Researcher: The target is phospholipid:lipid palmitoyltransferase from Pseudomonadota.

Target sequence: MNFRVFSAILPGLLSLNAQAVEQPRWFAQQWDAASAEVKAISEQGKWDFYEPVYAWHLPYAYNSGQRDRYNNTPWPAVGIGKGYYDEQGNRSGLYAMEFIDSNKKWSAMAGYGKTWLYGNREGFNYGPGVTAGLMTREDYFGRFPFPAILPTATLGYDSFKIETAYVAGFKKGTGNILFFWLKYELK

Starting minibinder: SLPLEMFRAQADGFVIVADYAPPSVQDEFIEEFEDMAEEFDEDDPEERELAEMSRETVREIRRRAAQ

This is the structural model for those sequences.
């Protein structure tokens, strides 16, 4: 477990520093919104605990031999974050996770997630979402962090959620994975 | 479209992160986008746009690295 990575990433995200050398126009427009979300999470967020549980390599993109090799339970695994419910009842938060990827290598991700929730916050609830963050993988880019933006979906009851992210694939033998985790939102 | 916007956001993220990366990592980012550009079907207008975005990303990483 790389505990120092968790220690540095999560406080850094909560202390957000808008230092940028040169940004594309689209990204500059998103920066003010991101800063407001980080502030709200810092001021009113409650702890979230995450447990990655499965990576499912989709059958349309992987044969059964590949799925037998790559589908995994990502143990050991743990995650922590802070999140809050906005005025519309949607959940926003920051997180950091560490887990074993499908190649049996250490991976970590830290970022922001938002879920648009329908249903009853104190009962069954569900909805789509998005996460954006930085990921490190032992065998990619010399362990240098790279950005990841993933669509997500949530099914929950009160504080307990089952969530998934879709990792799109544009090259043979990569991506097209549903990654699953459990989340508990402390009140 | 939403898939194109998400791809552009992802690519812009790589450009920004590359500013803090050593040259060997910048080269790996470039290779990834070059590989994606080759995989897209240029006969499909949407995939052509994705391929063009990928090539633009490579050029921008290189341009910033030369500053």

Modeller: All structures and binding changes here are computed predictions, and none is confirmed by measurement.

Researcher: Does Ala9Leu with Glu28Arg hurt the binder's predicted binding?

Modeller: Yes, it hurts. In the binder's first helix, Leu9 rests against target Ile149, which alanine only grazes. In the second helix, Arg28 still touches target Phe141 but loses the glutamate's hydrogen bond to its backbone. That loss may outweigh the added nonpolar contact, though the swaps can't be judged separately.

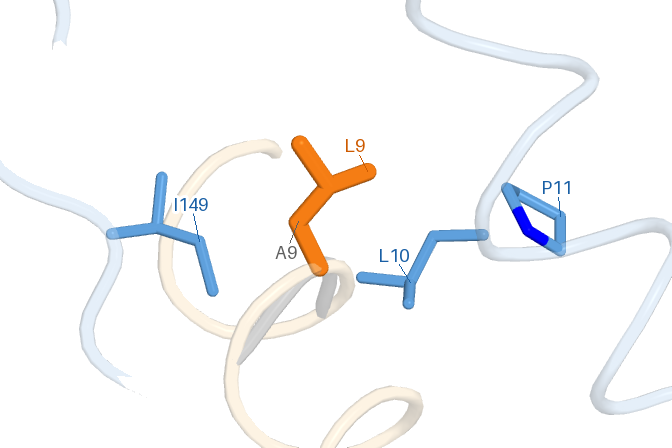
Ala9Leu near target Leu10, Pro11 and Ile149, with the old side chain gray, the new one orange and target residues blue. These views use one predicted model apiece and draw its polar contacts as dashes; the text goes by what most predictions agree on, which may be fewer bonds.

Researcher: Explain how Phe14Leu with Arg64Ser changes binding.

Modeller: It sharply erodes predicted binding, leaving no reliable model of the complex. The binder's Phe14, in the first helix, lies against target Phe141, Phe146 and Pro147, while its Arg64, in the third, has no lasting target contact. Losing the aromatic ring is therefore the likelier cause.

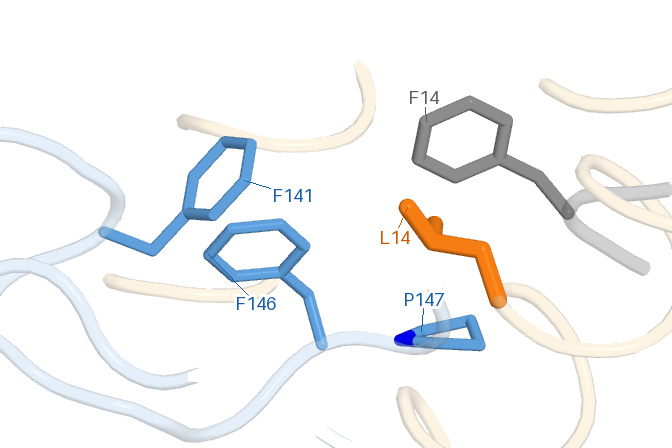
Phe14Leu beside target Phe141, Phe146 and Pro147.

Researcher: Would Met6Phe help or hurt the interaction?

Modeller: Help, the prediction says. This first-helix position keeps its contacts with target Ile149, Leu150 and Pro151, and the ring also reaches Val130, although binder Gln10 slips off target Ala148. A broad, rigid side chain seems to cover these nonpolar strand residues better than flexible methionine. This design becomes the parent sequence.

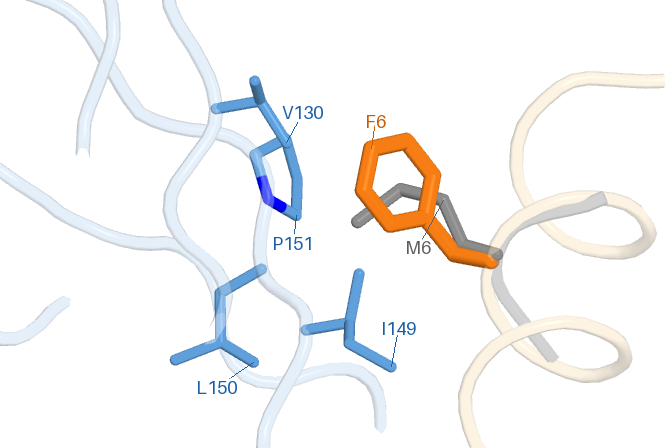
Met6Phe among target Val130, Ile149, Leu150 and Pro151.

Researcher: Phe14Tyr with Val25Leu: keep or toss?

Modeller: Toss; predicted binding worsens greatly. Tyr14 and the second helix's Leu25 keep their predecessors' partners, and the first helix gains contacts with target Phe3 and Pro11. However, binder Pro22 leaves target Phe144, Phe29 leaves target Phe146, and Glu28 loses its hydrogen bond. The extra bulk may unsettle the second helix, but either swap could be responsible.

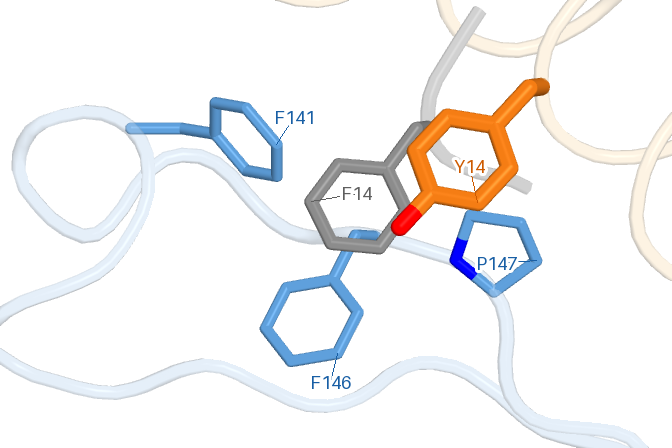
Phe14Tyr beside target Phe141, Phe146 and Pro147.

Researcher: Does Gln10Trp with Phe29Tyr hurt binding?

Modeller: No, it is predicted to help. In the first helix, Trp10 keeps glutamine's hydrogen bond to the target's Pro147 backbone, gives up the one to Ile149, and meets Ala148 and Phe170. Tyr29 stays against target Phe141 and Phe146 and adds a hydrogen bond to the Pro145 backbone, as its hydroxyl allows. Together these gains seem to outweigh binder Phe6 leaving target Leu150 and Val17 leaving Pro147. Both swaps join the parent sequence.

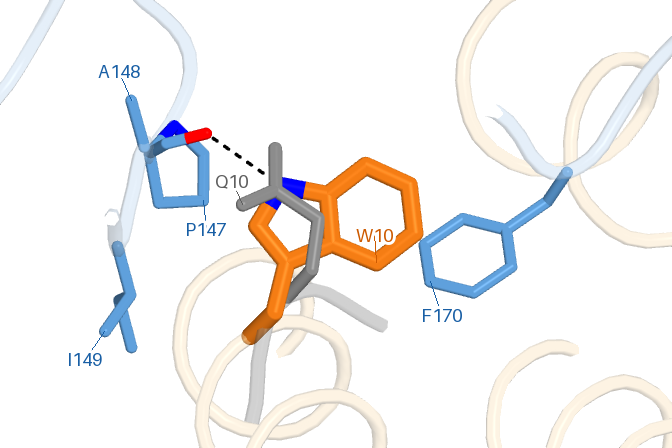
Gln10Trp near target Pro147, Ala148, Ile149 and Phe170.

Researcher: What do Phe6Met and Phe14Leu together do to binding?

Modeller: They erode it severely in the prediction, and no dependable binding position emerges. The binder loses both the ring against target Val130 and Ile149 and the ring against Phe141, Phe146 and Pro147. The replacements are still hydrophobic, so shape and size probably matter too.

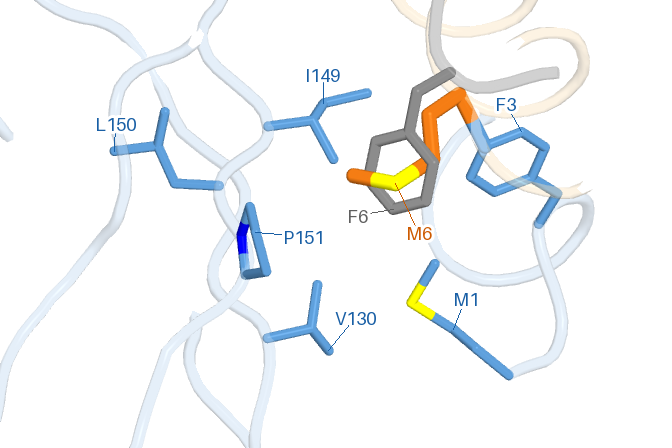
Phe6Met near target Phe3, Val130, Ile149, Leu150 and Pro151.

Researcher: Would Trp10Asn with Phe14Tyr help or hurt?

Modeller: Help, as modelled. Asn10 gives up tryptophan's contacts to sit against target Ile149 and hydrogen-bond to its backbone, a task that suits a small amide. Tyr14 keeps phenylalanine's partners. Binder Glu5 gains target Phe3 and Phe6 regains Leu150, although Val17 leaves Phe144 and Arg8 comes near the target's like-charged Arg4. Both swaps enter the parent sequence. Tyr14's earlier setback may thus reflect Val25Leu or the different surroundings.

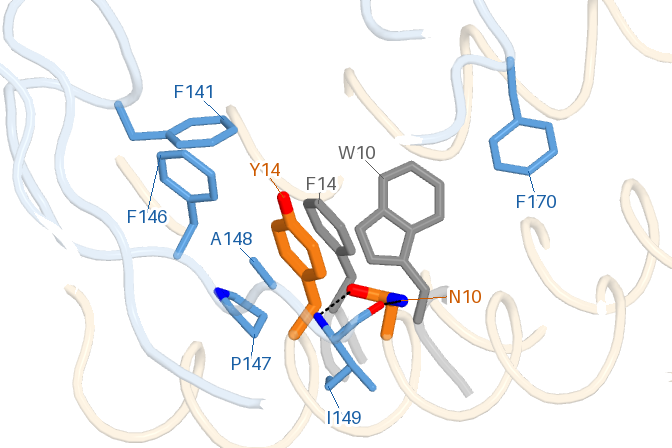
Trp10Asn and Phe14Tyr with target Phe141, Phe146, Pro147, Ile149 and Phe170.

Researcher: Asn10Ser: keep or toss, binding-wise?

Modeller: Toss; computed binding is much worse. Serine only brushes target Pro147 and Ile149, the backbone hydrogen bond disappears, and binder Ala9 loses target Phe3. Glutamine, tryptophan and asparagine all bond to the backbone here, whereas serine is probably too short.

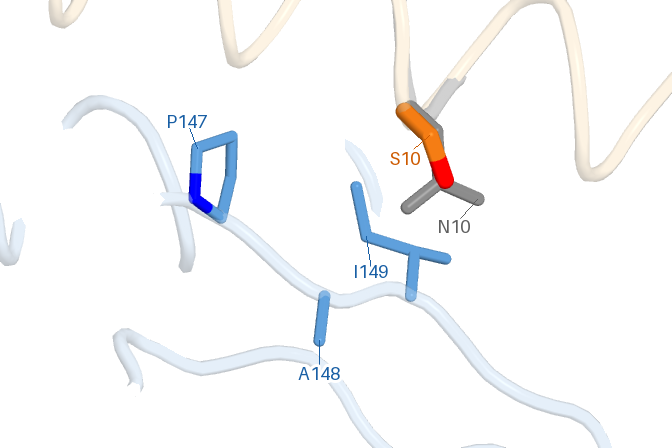
Asn10Ser beside target Pro147, Ala148 and Ile149.

Researcher: Does Tyr20Ala with Glu28Lys hurt binding?

Modeller: Yes, predicted binding falls. Tyr20, ending the binder's first helix, touches target Val21, while alanine merely skims Phe144. Lys28, like arginine earlier, stays against target Phe141 without the backbone hydrogen bond, plausibly because it cannot accept one. Binder Arg8 and Asp12 also part from target Arg4, costing Asp12 a salt bridge. The parent sequence stands.

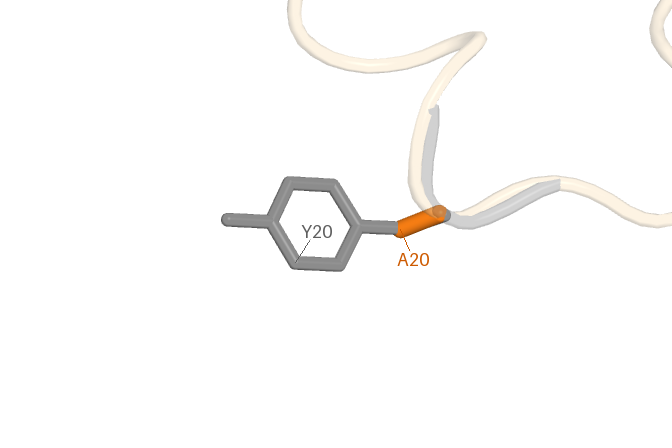
Tyr20Ala, with no target residue close enough to be drawn.

Researcher: Explain briefly how Pro22Ile changes binding.

Modeller: Predicted binding drops steeply, and the binder can't be placed with confidence. Pro22 sits in the loop between the binder's first two helices, touching target Phe144. Isoleucine is nonpolar too, so the likely loss is proline's compact shape or its restraint on the turn.

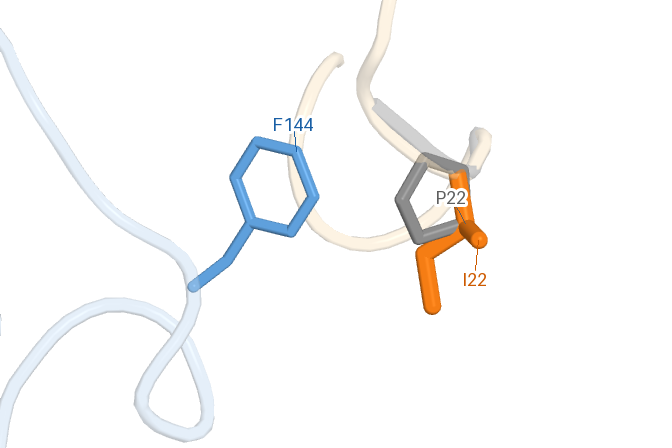
Pro22Ile overlaid on the parent complex beside target Phe144.

Researcher: Would Tyr14Leu with Glu28Tyr help or hurt?

Modeller: Hurt, and badly, by the prediction. Leu14 holds on to target Pro147 but loses Phe141 and Phe146, suggesting that it cannot span the patch as a ring does. Tyr28 touches target Phe141 without glutamate's hydrogen bond, and the binder's contacts with target Arg4 go as well.

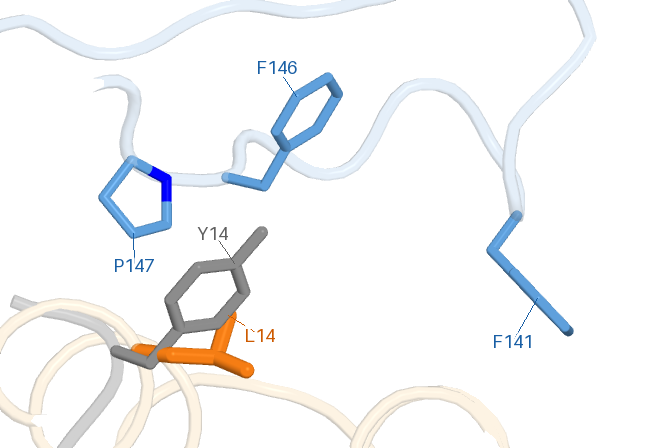
Tyr14Leu beside target Phe141, Phe146 and Pro147.

Researcher: Keep or toss Ala9Phe with Glu39Ala?

Modeller: Toss; predicted binding is far worse, with no trustworthy complex. In the parent sequence, Ala9 nestles against target Phe3 and Ile149, with a backbone hydrogen bond to Ser7, so a ring may not fit. Glu39, in the second helix, lies along target Lys171 and bonds to the Lys172 backbone, which an alanine side chain cannot do. Either swap could explain it.

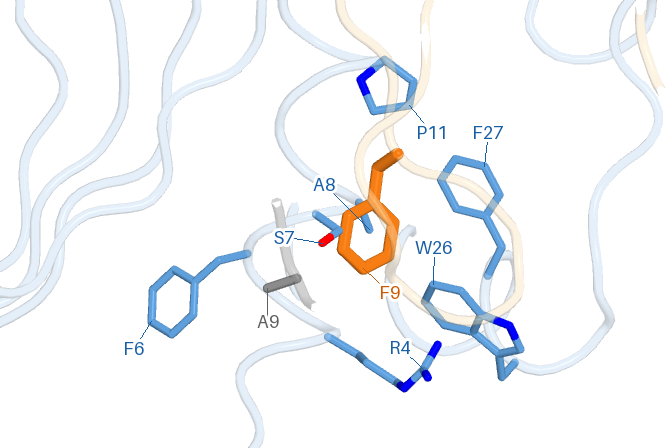
Ala9Phe overlaid on the parent complex near target Ser7, Pro11, Trp26 and Phe27.

Researcher: Does Tyr29Asp with Met36Ala hurt binding?

Modeller: Yes, heavily in the prediction, which finds no convincing arrangement. Asp29 puts a charge where the binder's tyrosine meets target Phe141 and Phe146 and bonds to Pro145. Ala36 removes the long side chain lying against target Phe170 and Lys171. Both changes probably strip the second helix of nonpolar support.

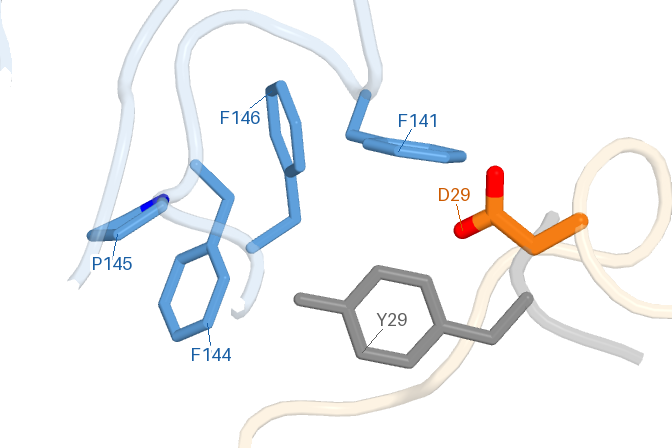
Tyr29Asp overlaid on the parent complex near target Phe141, Phe144, Pro145 and Phe146.

Researcher: How does Leu2Arg with Ala9Met change binding?

Modeller: It greatly erodes predicted binding. Leu2, at the start of the binder's first helix, touches target Phe3, while arginine finds no stable partner. Met9 keeps target Ile149 and reaches Trp26, but loses Phe3 and the Ser7 bond. Binder Glu5 and Phe6 leave Phe3 too, so releasing that ring may be the main cost.

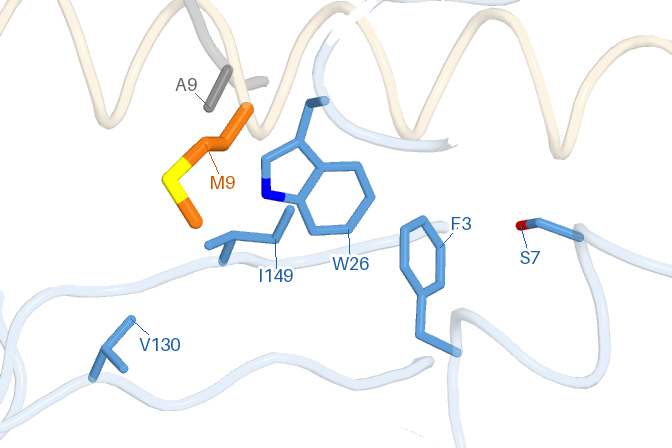
Ala9Met near target Phe3, Ser7, Trp26 and Ile149.

Researcher: Would Glu32Tyr help or hurt?

Modeller: Neither, really; predicted binding is about the same. This second-helix position trades a salt bridge with target Lys171 for contact with Phe141. The exchange may be even, perhaps because binder Asp35 also pairs with that lysine. The parent sequence keeps Glu32.

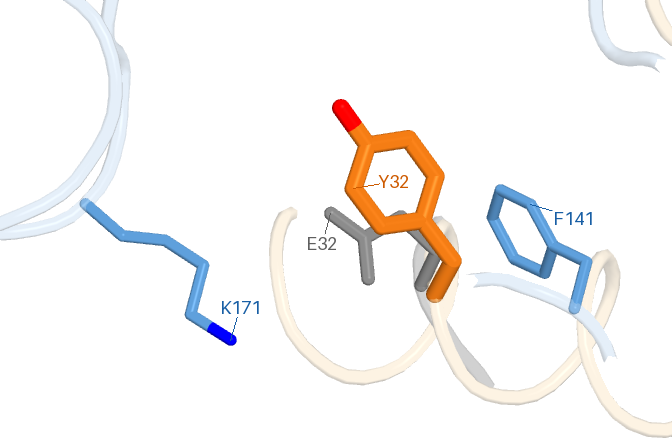
Glu32Tyr with target Phe141 and Lys171.

Researcher: Tyr14Ala with Arg64His: keep or toss?

Modeller: Toss; modelled binding worsens sharply. Ala14 loses target Phe141 and Phe146 and scarcely reaches Pro147, probably leaving a gap. In the current parent sequence, Arg64 hydrogen-bonds to the target's Glu22 backbone, and histidine loses that link. Binder Arg8 and Ala9 also pull away from target Arg4 and Phe3, respectively.

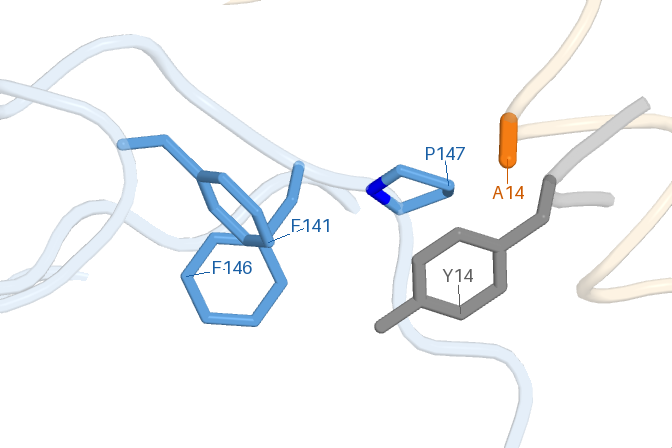
Tyr14Ala beside target Phe141, Phe146 and Pro147.

Researcher: Does Phe6Met alone hurt binding?

Modeller: Yes, it is expected to weaken it. Methionine retains target Ile149 and Leu150 but loses Phe3, Val130 and Pro151. The binder shifts, and its Glu5 and Arg8 leave target Phe3 and Arg4. This mirrors the earlier gain from Met6Phe and supports the value of the ring, which stays.

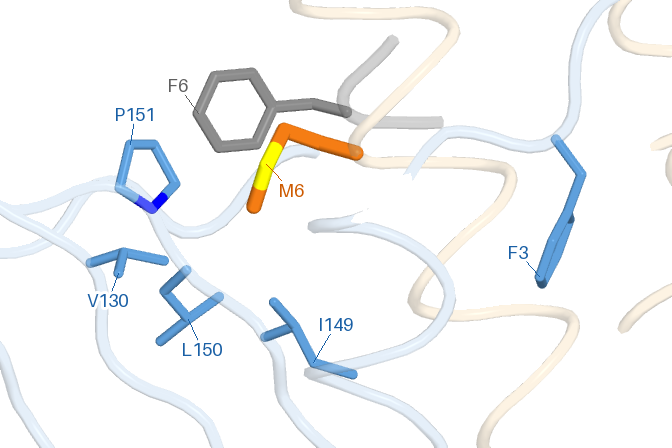
Phe6Met among target Phe3, Val130, Ile149, Leu150 and Pro151.

Researcher: Explain how Ile16Asp with Val17His changes binding.

Modeller: Predicted binding suffers greatly. In the first helix, Ile16 touches target Pro11, whereas Asp16 only grazes Phe27. His17 keeps valine's contact with target Pro147 but exchanges Leu14 for Leu134. The binder moves, and its Glu5 and Phe6 lose target Phe3. Polar side chains seem poorly suited to this oily surface, though their separate effects are unknown.

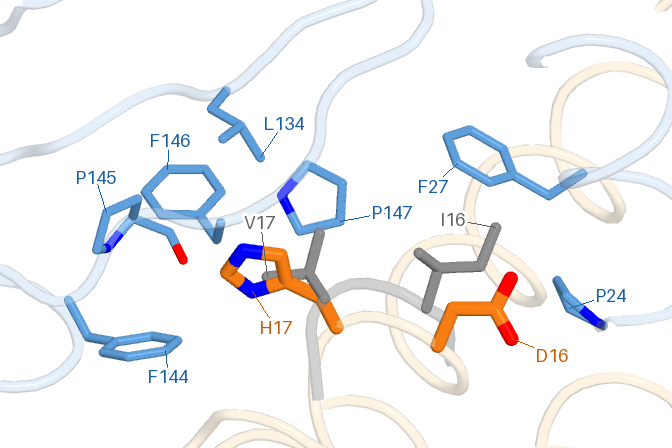
Ile16Asp and Val17His near target Phe27, Leu134 and Pro147.

Researcher: Which design is best overall?

Modeller: The one carrying Met6Phe, Gln10Asn, Phe14Tyr and Phe29Tyr. It is predicted to bind far better than the starting binder, with a confidently modelled interface.

Final sequence: SLPLEFFRANADGYVIVADYAPPSVQDEYIEEFEDMAEEFDEDDPEERELAEMSRETVREIRRRAAQ

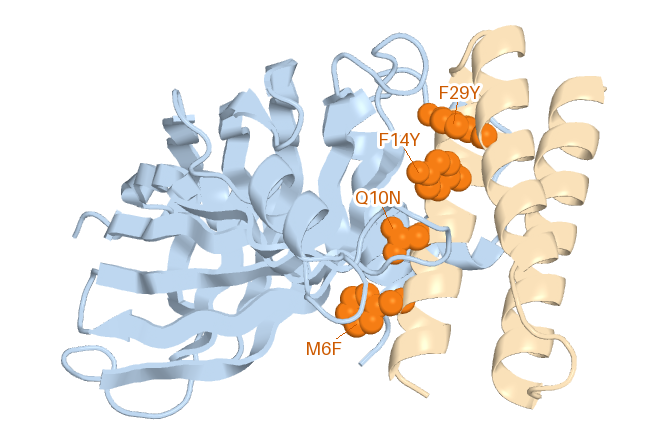
The final complex, with the target pale blue, the binder pale orange and side chains that differ from the start as orange spheres.

Researcher: What does this target want from a binder?

Modeller: The predictions favor broad nonpolar contact, backed by hydrogen bonds to the target's backbone. The clearest evidence comes from single swaps: phenylalanine at binder position 6 to cover target Val130 and Ile149 through Pro151, asparagine rather than serine at 10 to reach the Ile149 backbone, and proline at 22 beside Phe144.

Paired swaps suggest aromatic rings at binder positions 14 and 29 against target Phe141 and Phe146, with Tyr29 also bonding to Pro145. They point to a small residue at 9, nonpolar ones at 2, 16, 17 and 36, and glutamate at 28 for the target's Phe141 backbone. Acidic binder residues at 32, 35 and 39 face target Lys171, though 32 tolerates tyrosine.

The predictions argue against shrinking the aromatic anchors, enlarging position 9, dropping backbone hydrogen bonds without a replacement, or putting charges against the target's nonpolar patches.